Client: The target is methylated-DNA--[protein]-cysteine S-methyltransferase from Pseudomonadota: MNQSYQAVIAAPFGALGVCTEGGRLTAIDFLPLQHPLLDPSDPLGREICAALNAYLDAPGSACKCPAMPAGTAFQQRVWRALQAIPVGHTVSYGELAERVGSGARAVANACGANPLPILIPCHRVVAKNGLGGFMRGRASASLDLKQWLLDHERRKSVSAG

The starting minibinder is: SRAARERLERLIAFFQQYIQEVRRIIRIIERILRDRGRELSDDDIEDIEIELDYLQWKLVRLERRLRRLERELAAAAAADAAQ

Consultant: Every structure and change in binding here is predicted, not measured.

Client: Could F15L+Y18F+R65T give the binder a tighter hold on the target?

Consultant: No, the predicted hold is far looser, with no reliable placement on the target. In the starting design, our reference, helix 1 rests F15 against target D29 and L31, and Y18 against target S142. On helix 2, R65 forms a salt bridge with that same D29. Leucine is smaller than phenylalanine and threonine has no charge, so both swaps may weaken one patch.

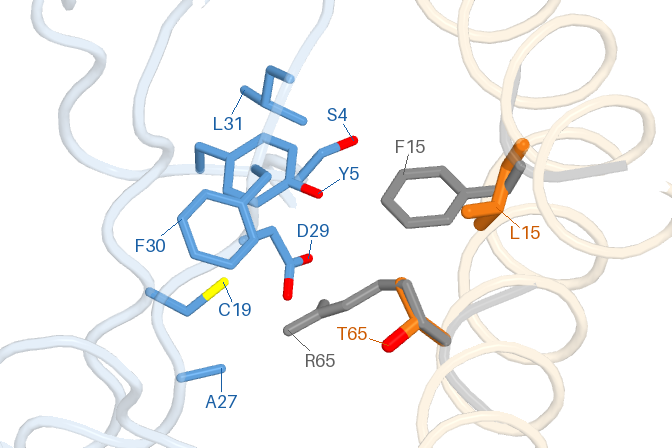
R65T and F15L overlaid on the reference pose near target D29 and L31, with old side chains gray, new ones orange and target residues blue. Here and below, any dashes link polar atoms that lie close in one sampled model; the description keeps to bonds found in a majority of the models.

Client: Is E51R+R65K+E72D harmful or helpful to the complex?

Consultant: Very harmful, by prediction, and no trustworthy pose emerges. On the reference's helix 2, E51 lies against target L131 and E72 hydrogen-bonds to target S4. E51R reverses a charge, while the other swaps keep their charges but shorten their reach toward target D29 and S4. Any of them could be responsible.

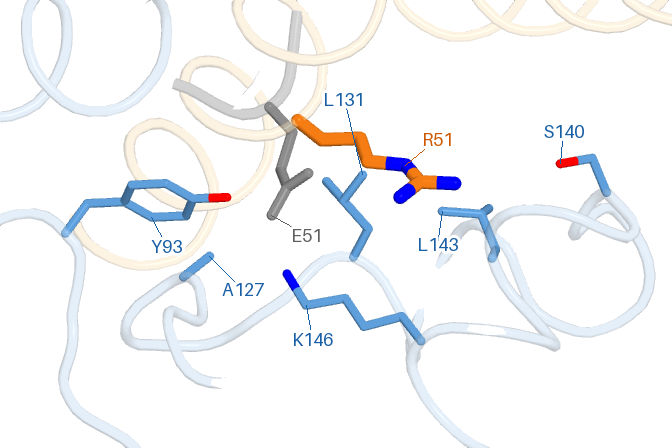
E51R overlaid on the reference pose near target Y93, L131 and K146.

Client: If the I28V+E49K+R65Y variant were made, would it lose grip on the target?

Consultant: Yes, its modelled grip loosens greatly, leaving its position uncertain. Valine trims binder I28, which touches target M135. Binder E49 pairs with target R105, where lysine would bring like charges together, and tyrosine cannot replace R65's salt bridge. Losing charge pairing at both sites is a plausible cause.

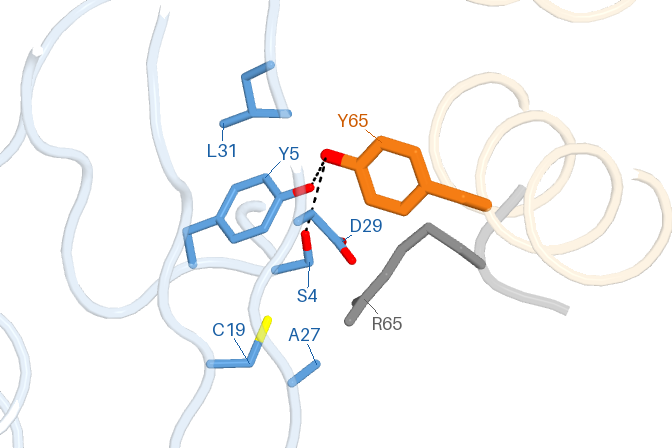
R65Y with target Y5, A27, D29 and L31.

Client: Would F14K+E72A make the binder better?

Consultant: Probably not; the prediction is far worse and gives no dependable pose. Binder F14 sits against target F30, L31 and P32, a nonpolar patch that seems a poor home for lysine's charge. Alanine also removes binder E72's hydrogen bond to target S4, so I can't separate the effects.

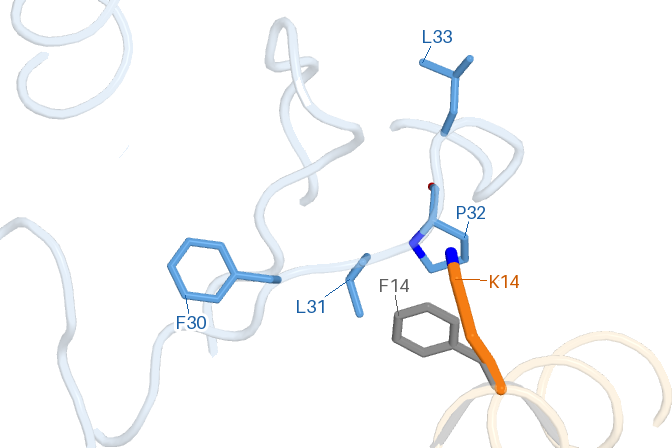
F14K overlaid on the reference pose beside target F30, L31 and P32.

Client: Is E21W+D53A likely to be harmful to binding?

Consultant: Yes, it is predicted to be harmful. On helix 1, binder E21 touches target S140, whereas tryptophan meets S142. On helix 2, A53 still touches target R105 but lacks the aspartate's salt bridge. Binder R24 and D47 also lose hydrogen bonds to the backbone of target R138 and K128, respectively. The bulky ring, the missing charge or both could matter.

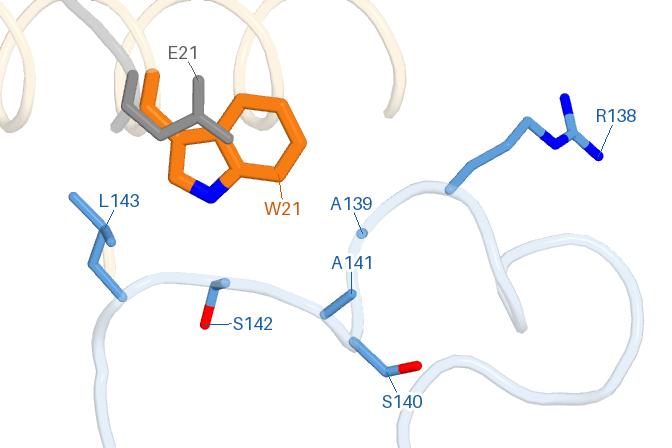
E21W with the target stretch from R138 to L143.

Client: Quick sanity check on K58H+R61V+L69H: gain, loss, or wash?

Consultant: A predicted gain, and this variant becomes the reference. All three sit on helix 2. L69 only grazes target S4, but histidine hydrogen-bonds to S4 and Y5 and lies against Y5. H58 rests on target G112, where K58 had a backbone hydrogen bond.

Binder R61 gives up its salt bridge to target D29 and its bonds to the N114 and P115 backbone, and valine settles on A113 instead. Binder R65 now also nestles against D29. The polar ring at 69 and compact side chain at 61 may fit better, though no swap is isolated.

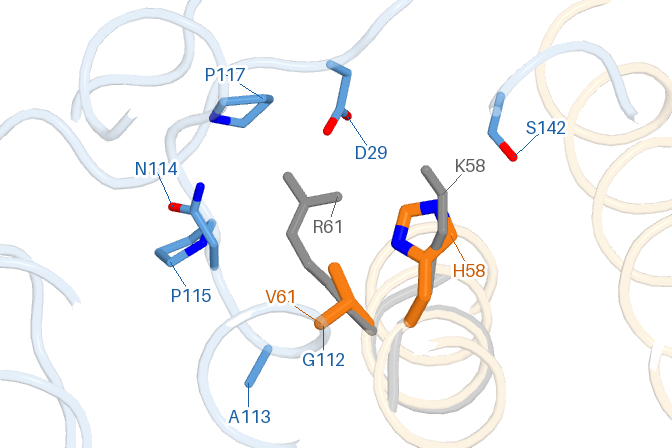
R61V and K58H with target D29, G112, A113, N114 and P115.

Client: Could D43E+D44K+Y54M give the binder a tighter hold?

Consultant: No, the computed hold is looser. On helix 2, D43's salt bridge to target K128 disappears, and glutamate merely brushes N129. K44 bonds to the backbone of target N129 and G130, replacing D44's bond to N129. M54 keeps the tyrosine's contacts with target C111 and G112 and adds A108. These additions may not repay the lost bridge and the flat aromatic ring.

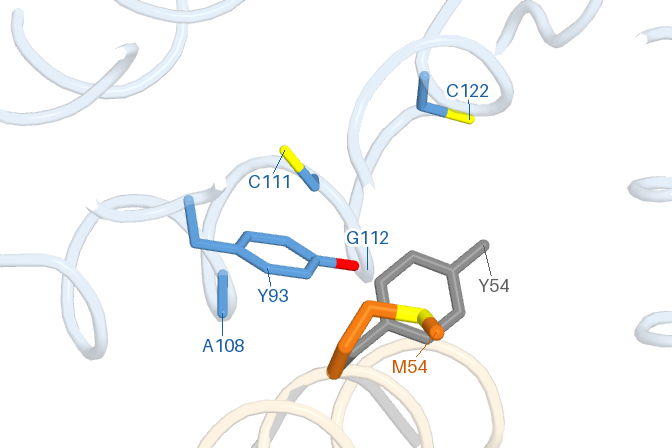
Y54M with target A108, C111 and G112.

Client: Is E21Y+I28E harmful or helpful to the complex?

Consultant: Neither; it is predicted to be roughly neutral, so the reference stays. Binder Y21 still touches target S140, and its backbone hydrogen-bond partner moves from target A141 to A139. Binder I28 lies on target R138 in this reference, and glutamate adds a salt bridge there. However, binder R36 comes close to the similarly charged R138, and binder Y18 leaves target S142, perhaps cancelling the benefit.

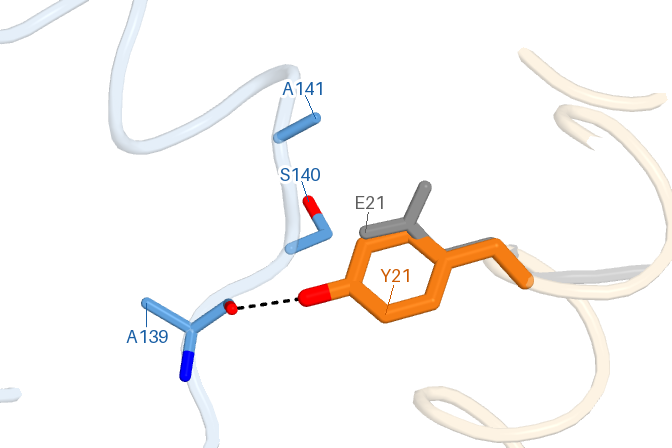
E21Y with target A139, S140 and A141.

Client: If the L11Y+H69N variant were made, would it lose grip?

Consultant: Yes, its grip is expected to loosen sharply. On helix 1, Y11 touches target Y5 as leucine does. N69 keeps a hydrogen bond to target S4 but loses histidine's bond and packing with Y5, and binder E72 lets go of S4. This suggests that the target's N-terminal loop matters, although the larger residue at 11 could share the blame.

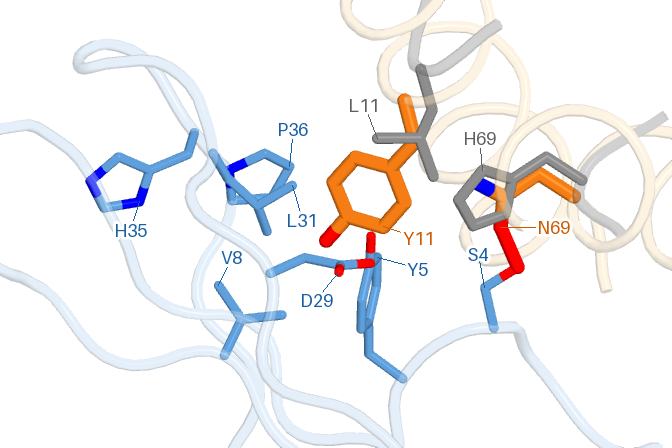
L11Y and H69N with target S4, Y5 and H35.

Client: Would F14M+E49Q+E51K make the binder better?

Consultant: Probably not; it looks far worse in the prediction, with no convincing pose. The binder loses F14's ring against target L31 and P32, and E49's charge opposite target R105. Position 51, beside target L131, turns positive again. That echoes the E51R variant, but the accompanying swaps cloud the comparison.

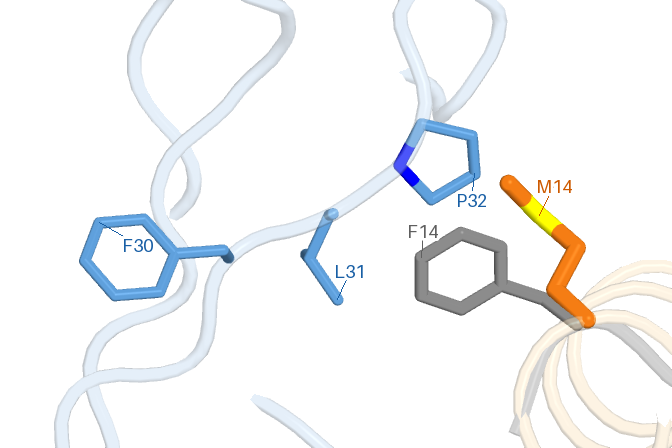
F14M overlaid on the reference pose beside target F30, L31 and P32.

Client: Is I29V+R65E likely to be harmful to binding?

Consultant: Yes, the model has it as very harmful, and the binder shifts on the target. Binder V29 keeps isoleucine's contact with target M135. E65, however, abandons target D29 to touch Y5 and hydrogen-bond to H35. Binder F15 also leaves D29, and F14 leaves target L31. Repulsion between the new glutamate and D29 could explain the move.

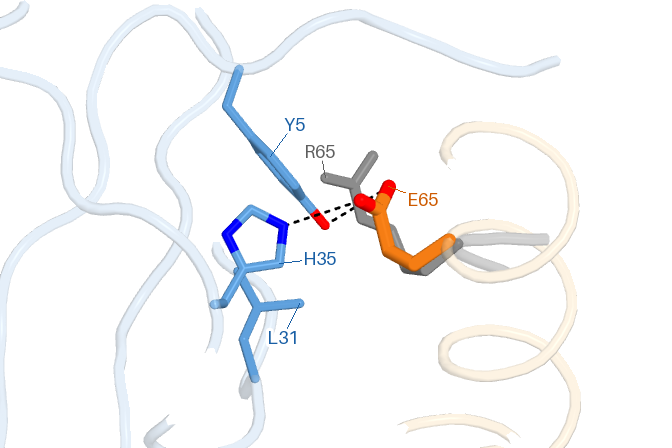
R65E near target Y5, L31 and H35, with the old binder overlaid on the new pose.

Client: Quick sanity check on I28Q+R65F: gain, loss, or wash?

Consultant: A large predicted loss, without a credible pose. Glutamine makes binder position 28 polar where it meets target R138, and phenylalanine offers target D29 no charge. Every variant replacing R65 so far fares much worse, even with lysine. I infer that arginine's reach and broad charged tip matter, though it never changes alone.

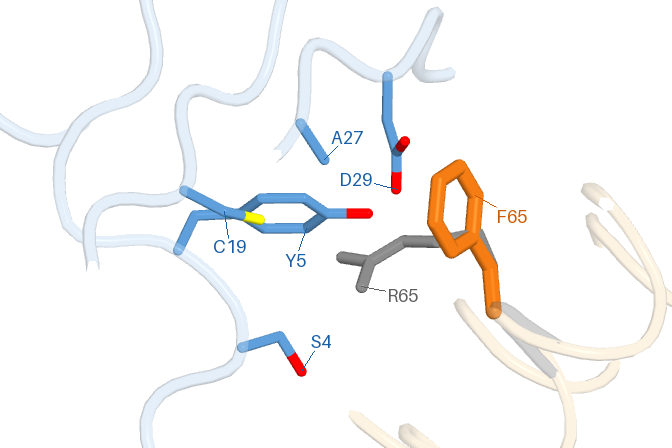
R65F with target Y5, A27 and D29.

Client: Could F14H+D53A give the binder a tighter hold?

Consultant: No, the predicted hold stays similar, and we keep the reference. Binder H14 loses phenylalanine's contact with target L31, but stays on P32 and hydrogen-bonds to the F30 backbone. A flat ring may be what this site needs. A53 again touches target R105 without a salt bridge. That bridge seems dispensable here, unless histidine compensates, which casts some suspicion on E21W in the earlier pairing.

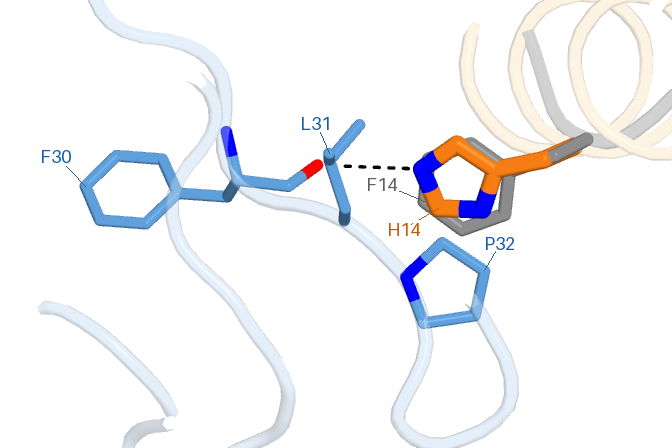
F14H with target F30, L31 and P32.

Client: Is L11I+E51R harmful or helpful to the complex?

Consultant: It is predicted to be very harmful, and no pose can be trusted. Binder L11, against target Y5, changes shape but stays nonpolar. The more drastic swap is at 51, and all variants with a positive charge there fare badly. Target K146 is nearby, so repulsion or crowding is plausible, but E51's contact with L131 alone doesn't explain it.

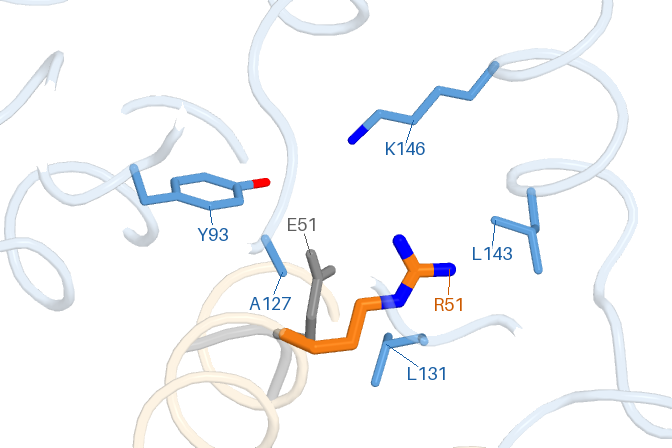
E51R overlaid on the reference pose near target L131, L143 and K146.

Client: If the Y18S+I28Q variant were made, would it lose grip?

Consultant: No, its computed grip stays about the same, and the reference stands. Binder S18 has no lasting contact where tyrosine touches target S142, and binder Q28 only skims target R138. Both contacts therefore seem to contribute little. This also points to R65F as the likelier problem in I28Q+R65F.

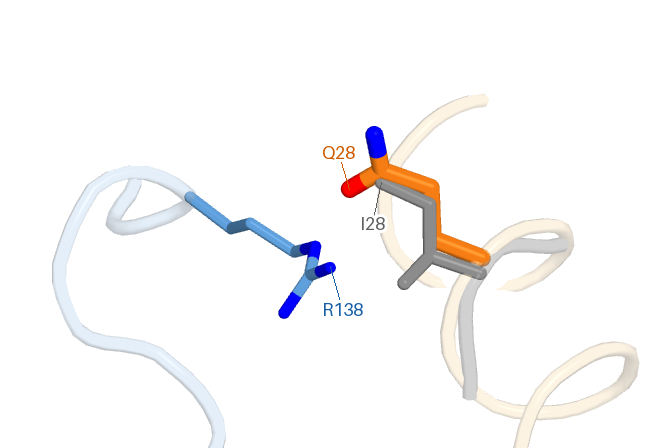
I28Q beside target R138.

Client: Would L40Y+W57G make the binder better?

Consultant: Probably, yes; it is predicted to improve and becomes the reference. In the binder's loop, L40 rests on target F134, which tyrosine hardly reaches. On helix 2, W57 lies against target N109 and G112, while glycine makes only faint contact there.

Elsewhere, binder D53 gains a backbone hydrogen bond with target N109, H58 bonds to the G112 backbone, and E46 pairs with target K128. Binder E49 loses its bridge to target R105, and D47 its bond to the K128 backbone. Removing the bulky tryptophan may let the helices sit closer, but neither swap is tried alone.

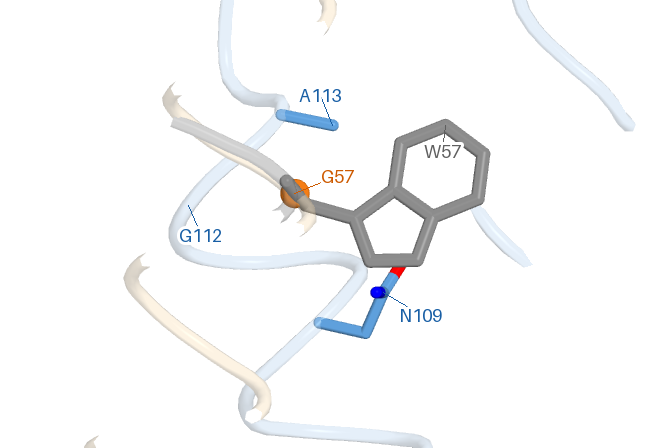
W57G with target N109, G112 and A113.

Client: Which design comes out best overall?

Consultant: That last one, carrying K58H+R61V+L69H and L40Y+W57G. It is predicted to bind far better than the start, with a confidently modelled interface. Its sequence is: SRAARERLERLIAFFQQYIQEVRRIIRIIERILRDRGREYSDDDIEDIEIELDYLQGHLVVLERRLRRHERELAAAAAADAAQ

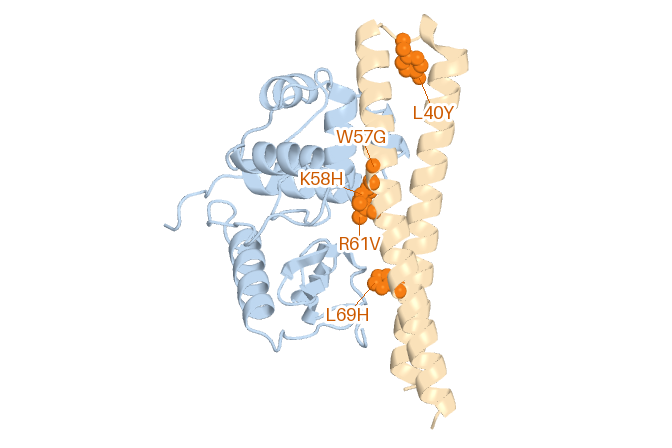
The final complex, with the target pale blue, the binder pale orange and side chains that differ from the start as orange spheres.

Client: What does this target want from a binder?

Consultant: The predictions favor an interface carried mainly by helix 2, with the caution that every variant combines swaps. The strongest patterns are arginine at binder 65 for target D29 and glutamate at 51 beside target L131. They also favor H69 and E72 hydrogen-bonding at target S4 and Y5, and acids at 43, 46 and perhaps 53 facing target K128 and R105.

Along target N109 to A113, the favored combination is small residues at binder 57 and 61, with Y54 and H58. On helix 1, it is leucine at 11 against target Y5 and rings at 14 and 15 over the D29 to P32 stretch. Binder positions 18 and 28 look more tolerant.

The predictions argue against replacing R65, putting a positive charge at 51, or giving up the ring at 14 or the histidine at 69.